User: The target is a metallo-beta-lactamase domain-containing protein.

Target: MWQLPFENYTGELVFLQEGDFIEVGEDRLAVLLTPGHSPGSLSFYAEKEGFVIGGDVLFNGSVGRTDLPGGSFTTLFQSIQTKLFVLPDDTKVYSGHGPVTTIGFEKMNNPYVKLF

Starting antibody Fv, each chain numbered sequentially: VH: EVQLVESGPALVKPTQTLTLTCSFSGFSLSTRGVGISWIRQPPGKALEWLALIMMIEGEDYITYSSSLKTRLTISKDTSKSQVVLTMTNMDPVDTATYYCARKTVPTDMPGGFIDLWGRGTLVTVSS VL: QPVLTQPPSASGTPGQRVTISCSGSSSNAKYRDVSWYQQVPGTAPKLLIYGNSRRASGVPDRFSGSKSATSASLAISGLQSEDEADYYCAAYVFGDTIELVFGGGTKLTVL

Predicted structure:
Amino acid sequence: MWQLPFENYTGELVFLQEGDFIEVGEDRLAVLLTPGHSPGSLSFYAEKEGFVIGGDVLFNGSVGRTDLPGGSFTTLFQSIQTKLFVLPDDTKVYSGHGPVTTIGFEKMNNPYVKLF
Amino acid sequence: EVQLVESGPALVKPTQTLTLTCSFSGFSLSTRGVGISWIRQPPGKALEWLALIMMIEGEDYITYSSSLKTRLTISKDTSKSQVVLTMTNMDPVDTATYYCARKTVPTDMPGGFIDLWGRGTLVTVSS
Amino acid sequence: QPVLTQPPSASGTPGQRVTISCSGSSSNAKYRDVSWYQQVPGTAPKLLIYGNSRRASGVPDRFSGSKSATSASLAISGLQSEDEADYYCAAYVFGDTIELVFGGGTKLTVL
Repeated sequence: MWQLPFENYTGELVFLQEGDFIEVGEDRLAVLLTPGHSPGSLSFYAEKEGFVIGGDVLFNGSVGRTDLPGGSFTTLFQSIQTKLFVLPDDTKVYSGHGPVTTIGFEKMNNPYVKLF
Repeated sequence: EVQLVESGPALVKPTQTLTLTCSFSGFSLSTRGVGISWIRQPPGKALEWLALIMMIEGEDYITYSSSLKTRLTISKDTSKSQVVLTMTNMDPVDTATYYCARKTVPTDMPGGFIDLWGRGTLVTVSS
Repeated sequence: QPVLTQPPSASGTPGQRVTISCSGSSSNAKYRDVSWYQQVPGTAPKLLIYGNSRRASGVPDRFSGSKSATSASLAISGLQSEDEADYYCAAYVFGDTIELVFGGGTKLTVL
């Protein structure tokens, strides 16, 4: 399991791993390890609010690139299928890149990952 | 003409390693969403999936039945159009018909499935 | 391991409609689309239905599939003697790995 350093506003490093939670305002986000873009790529799931921050993992109609060192498409594929596509279909996906999408929409329409 | 043909021993002894070969023709494993699975069926019992190998974006993607993964290895030889399964430490309960099968997906929706089955090969593990 | 449950047997007379159920141990999102397979005794299985409701090429339209949130169903209308076979549902399960799971099978008898 990968642990990645995160720097808070005080300059301290915080290591996160699968199953941890972080607090952002009133939201409690579950940490999901979703490697493939990089070995340490994370996604953050707000179960109560019904969204996931998929960063460099899952986009509307696309996926994160895997051609950089430490990247692997089959690893990214497995992360999406086993960590993201198991979330409720109406879960919103934010990436900071492109339009908001949902888990259900990407299961039906994403050409890179609709293989099962 | 699309075909899948299983080959391997009809009889093995307990503790031996089973090696099965699936020879396929009329399609390519480089086709998107296409893979080869092994599925077995003990006499009079249900189908049991064993393993899958497929190519995704030029990489091999392999998955095994979690209950049997320590005993299974699947590999391909694209130049020979073959997929090979090995299963270690055979036991009489592993007596079954072993099928090679093609996994695919539709082009316009999700949903993997098996669209073609070989005829199967019976492997008996002596008692 | 996740389980797909089917009745062990079903029966009907020629011309009747028969349904065979397939239910998961949970209605969670870990299951995907259901496919159905027919196995005539002594032969390899063959595909009937994929994507919950789409018929494979060459499959008569008296075979139909459907899925609700908690279960899937195969229906055979206008039952014929050649429909006597074992029927299996299957679906991919997305746990720590991706695995294909078959139901236990249903033996259909045409009376």

Expert: The structures and binding outcomes here are all computer predictions, not measurements.

User: After heavy I56→W/heavy P110→W/light G95→N, does the antibody bind more or less avidly?

Expert: Far less avidly, the model predicts. Heavy I56 originally nestles against target F73, F77 and L115, heavy P110 rests on target M108, and light G95 grazes target T82. The mutant cannot be placed reliably, so crowding by the bulky tryptophans is only a guess. The start remains the current lead.

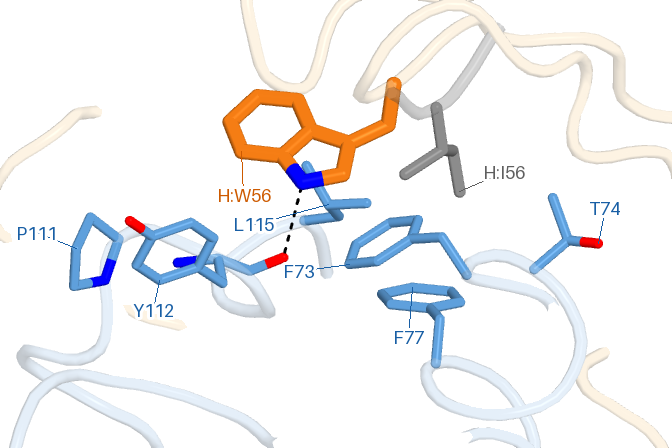
Heavy I56→W is shown with the old side chain gray, the new one orange, and target residues including F73, F77 and L115 blue. Here and below, any dashes link polar atoms that lie close in one sampled model; the text follows the consensus of the predictions, so the two can differ.

User: Would heavy M54→G/heavy E59→R/light R32→I compromise the antibody's hold?

Expert: Yes, the predicted hold weakens severely. In the current lead, heavy M54 contacts target F116, heavy E59 hydrogen-bonds to target S72, F73 and T74, and light R32 bonds to target Q81. No dependable pose emerges, but glycine lacks a side chain to pack, arginine reverses glutamate's charge, and isoleucine's side chain cannot hydrogen-bond. Any of these could contribute.

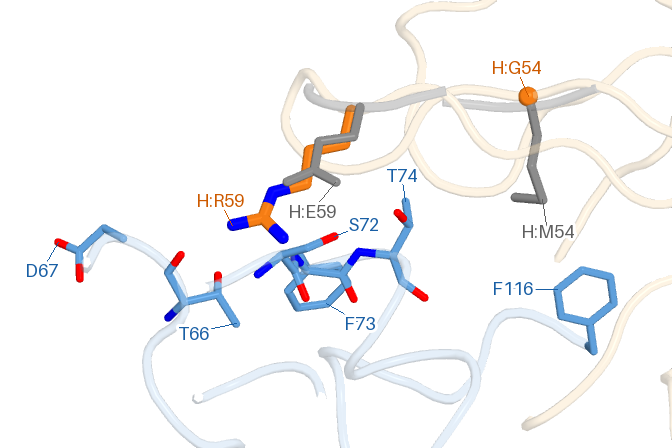
Heavy E59→R/heavy M54→G is laid onto the earlier pose, near target S72, F73, T74 and F116.

User: Is heavy L52→W/heavy I56→V/light K30→I harmful or helpful?

Expert: Very harmful, by prediction. Beforehand, heavy L52 meets target F116, heavy I56 meets target F73, F77 and L115, and light K30 lies against target V86. Tryptophan might overfill one space while valine underfills another, but the mutant's placement is too uncertain to tell.

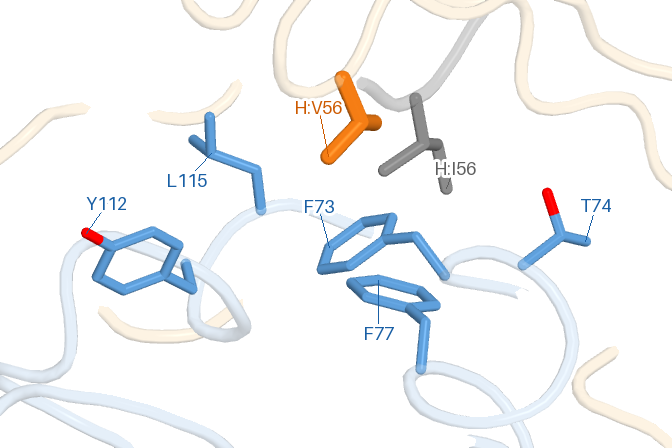
Heavy I56→V appears beside target F73, F77 and L115.

User: Does binding get worse or better with heavy E57→G/light G95→S/light I98→V?

Expert: Worse, according to the model. Heavy G57 only brushes target F73, where glutamate had packed, and nearby heavy E59 loses its contacts with that residue. Light V98 keeps target F116 but no longer reaches Q81, while light S95 skims target T82 and V86. The shortened side chains probably leave the helical surface less covered.

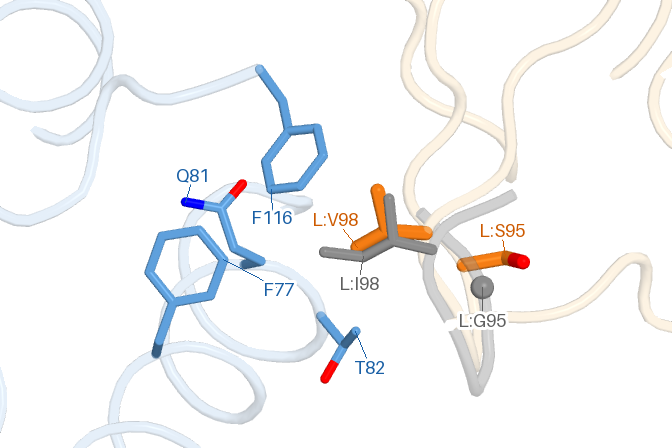
Light I98→V/light G95→S is shown with target Q81, T82 and F116.

User: With heavy V105→Q/heavy M109→V/light F94→Q, is binding tightened or loosened?

Expert: Loosened, as modelled. Heavy V105 simply leans on target L115, whereas glutamine bonds to the backbone of target K114, L115 and F116. Heavy position 109 stays marginal. However, light position 94 trades its packing against target Q81 and F116 for F85. Losing the antibody's aromatic ring there may outweigh the added bonds.

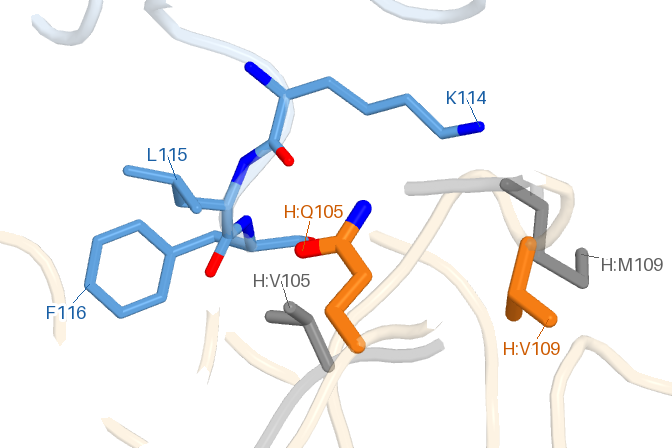
Heavy V105→Q/heavy M109→V appears alongside target K114, L115 and F116.

User: Is heavy I56→E/heavy E59→H/heavy Y61→S something I'd regret ordering?

Expert: Probably; predicted binding gets much worse. All three sit in CDR-H2, facing the target helix around F73 and F77. Heavy Y61 normally spans target T74, F77, Q78 and F116 and hydrogen-bonds to Q78. The mutant has no trustworthy pose, but removing that ring, charging a hydrophobic position and disturbing heavy E59's bonds are all plausible costs.

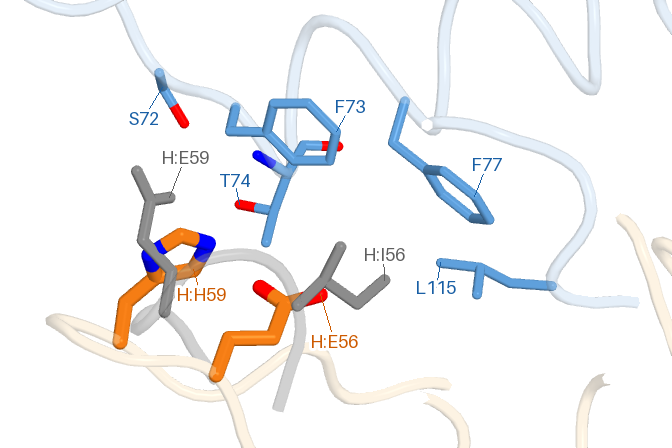
Heavy E59→H/heavy I56→E is overlaid on the earlier pose, with target S72, F73, T74 and F77.

User: After heavy M55→A/heavy E57→Q/light G95→S, is binding more or less avid?

Expert: More avid, the prediction suggests, and this mutant becomes the current lead. Heavy Q57 keeps target F73 and adds Y112, so a neutral amide may suit these aromatic rings better than a charge. Heavy A55 grazes target L115, where methionine had no steady contact, and light position 95 still just brushes target T82. Nearby, heavy M54 gains target F77 and heavy I56 gains target T74, although heavy E59 loses its bond to the backbone of target F73. No edit can be credited alone.

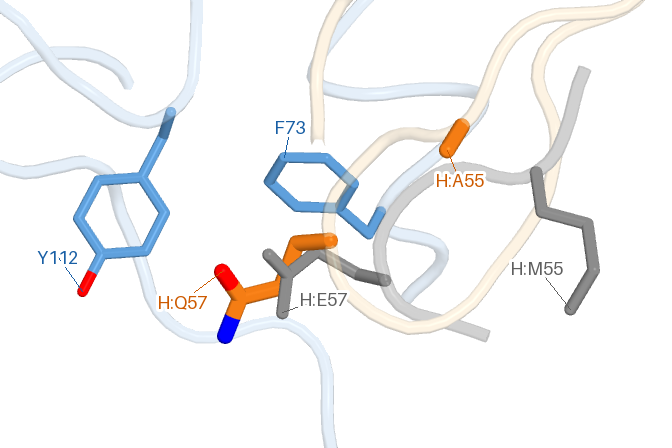
Heavy E57→Q/heavy M55→A is shown with target F73 and Y112.

User: Would heavy M54→W/heavy E59→Q/heavy K103→F likely compromise the hold?

Expert: Yes, the expected loss is large. In the current lead, heavy M54 fits among target F77, L115 and F116, heavy E59 bonds to target T74, and heavy K103 bonds to the backbone of target L115. Phenylalanine cannot replace lysine's bond, and tryptophan may be too large, though no credible pose confirms either explanation.

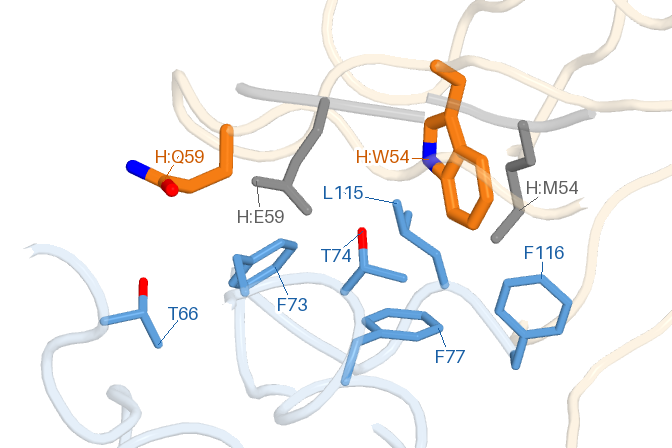
Heavy M54→W/heavy E59→Q appears with target T74, F77, L115 and F116.

User: Is heavy V105→R/heavy G112→A harmful or helpful?

Expert: Helpful, by the model's estimate, so both CDR-H3 edits join the current lead. Heavy R105 retains valine's contact with target L115, lies along K114, and hydrogen-bonds to the backbone of target K107 and K114. Heavy A112 sets a methyl group against target F116, which glycine hardly reached. Either the longer reach or the snugger packing could account for the gain.

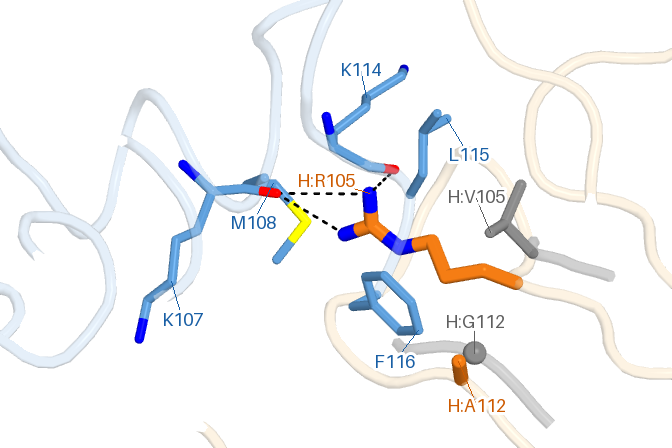
Heavy V105→R/heavy G112→A is shown among target K107, K114, L115 and F116.

User: Can you tell me whether binding gets worse or better with heavy G33→S/heavy Q57→K/heavy P110→F?

Expert: Much worse, as computed. Heavy K57 holds target F73 but drops Y112, and heavy F110 only skims target M108, where proline sat closely. Heavy position 33 stays at the edge of target L115. Light R32 also swaps its bond to target Q81 for one to the backbone of target F116. The poorer fit at several sites may add up.

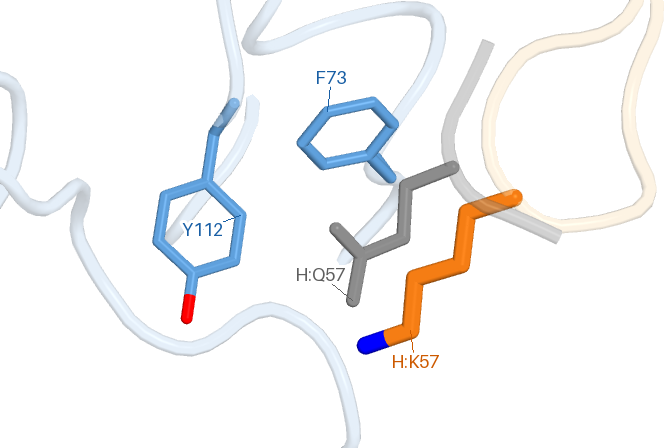
Heavy Q57→K appears beside target F73 and Y112.

User: With heavy A55→P/heavy Q57→E, is binding tightened or loosened?

Expert: Loosened, going by the prediction. Restoring glutamate gives up target Y112, and heavy P55 lacks alanine's faint contact with target L115. Heavy I56 also loses target F77, and heavy R105 loses its bonds to the target backbone. This fits a preference for heavy Q57, though proline could also be distorting the loop.

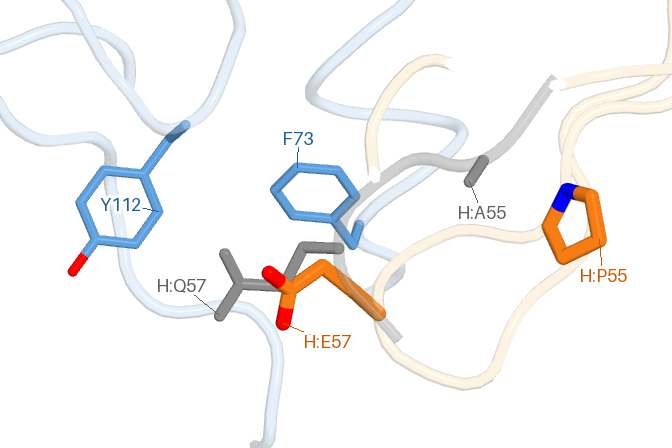
Heavy Q57→E/heavy A55→P is drawn with target F73 and Y112.

User: Would I regret ordering heavy R32→V/heavy R105→Q, binding-wise?

Expert: Not really; predicted binding is about the same, and the current lead stays. Both positions still contact target L115, but the arginines' bonds to the backbone of target P111, K107 and K114 disappear, and heavy Y61 loses target F116. The contacts don't explain this tolerance. It suggests those bonds are dispensable and heavy A112 may have contributed to the earlier gain.

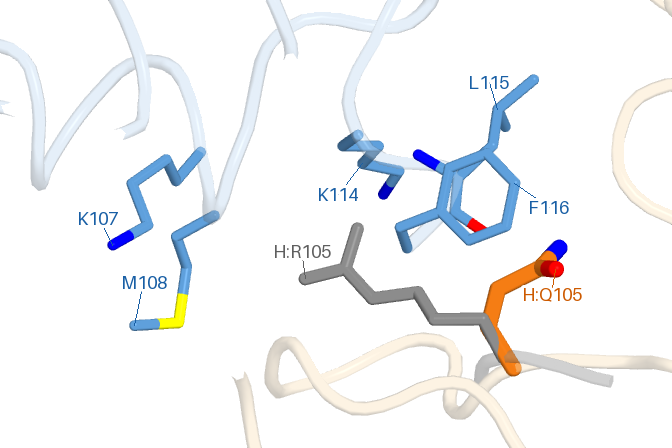
Heavy R105→Q is shown near target K107, K114 and L115.

User: After light S95→P/light I98→F, does the antibody bind more or less avidly?

Expert: Far less avidly, in the model. Light P95 settles against target T82 and V86, where serine only grazed T82. Light F98 keeps target Q81 and F116 but loses T82. Elsewhere, heavy M54 loses target F77, while heavy R105 and light R32 lose their bonds to target K107 and Q81, respectively. A stiffer, bulkier CDR-L3 may shift the wider interface.

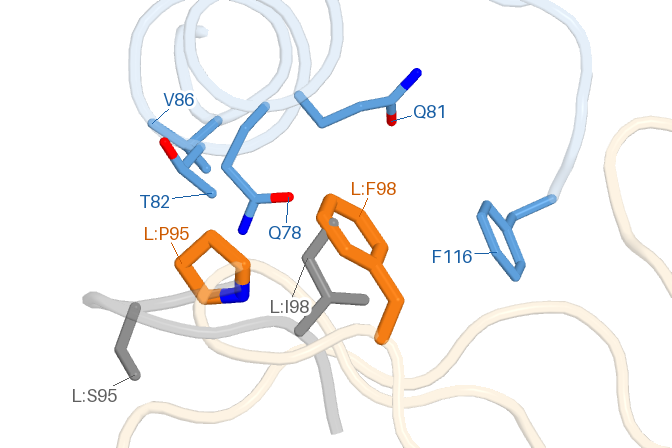
Light I98→F/light S95→P appears with target Q81, T82, V86 and F116.

User: Would heavy D60→T/heavy M109→Y compromise the hold on the target?

Expert: Yes, it is predicted to weaken. Heavy position 60 brushes target T74 either way, and heavy Y109 loses methionine's slight contact with target M108. Heavy R32 comes away from target L115, while light R32 gains a bond to the backbone of target F116. These small shifts don't clearly explain the decline.

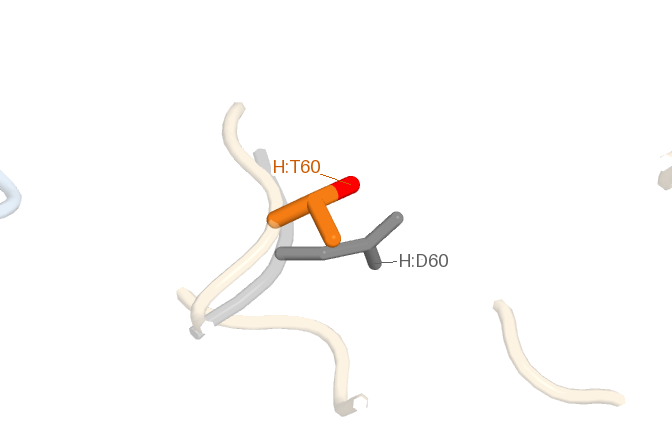
Heavy D60→T is shown with no target residue close enough to draw.

User: Which design is best overall?

Expert: The one carrying heavy M55→A/heavy E57→Q/heavy V105→R/heavy G112→A/light G95→S. It is predicted to bind far better than the start, with moderate confidence in the modelled interface.

Final sequence: VH: EVQLVESGPALVKPTQTLTLTCSFSGFSLSTRGVGISWIRQPPGKALEWLALIMAIQGEDYITYSSSLKTRLTISKDTSKSQVVLTMTNMDPVDTATYYCARKTRPTDMPGAFIDLWGRGTLVTVSS VL: QPVLTQPPSASGTPGQRVTISCSGSSSNAKYRDVSWYQQVPGTAPKLLIYGNSRRASGVPDRFSGSKSATSASLAISGLQSEDEADYYCAAYVFSDTIELVFGGGTKLTVL

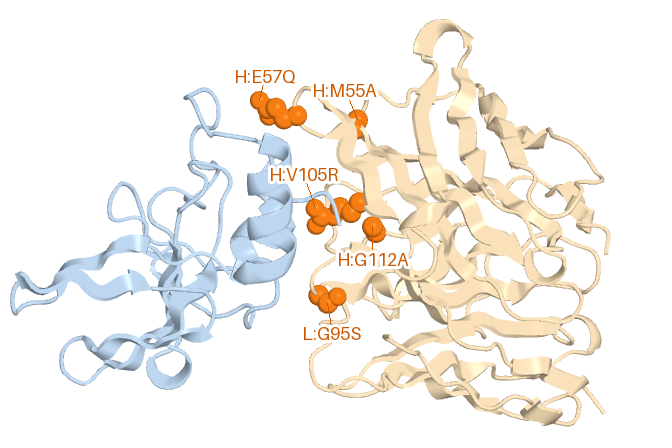
The whole complex shows the target in pale blue and the antibody in pale orange, with side chains that differ from the start as orange spheres.

User: What does this target want from a binder?

Expert: The predictions favor snug, mostly hydrophobic packing around target F116, supplied by heavy L52, M54, Y61 and A112 and light Y92, F94 and I98. The neighboring patch of target F73, F77 and Y112 appears to suit aliphatic heavy I56 and neutral heavy Q57, while compact heavy P110 covers target M108.

They also favor keeping hydrogen-bonding side chains: heavy E59 for target T74, heavy Y61 for target Q78, heavy K103 for the backbone of target L115, and light R32 for target Q81. The arginines at heavy 32 and 105 seem more negotiable.

Because the edits come in groups, individual preferences remain inferences. Still, the predictions argue against putting larger aromatic rings into fitted positions, trimming side chains that already pack, or placing charge at heavy 56 or 57. Extra hydrogen bonds appear to be a poor trade for packing around target F116.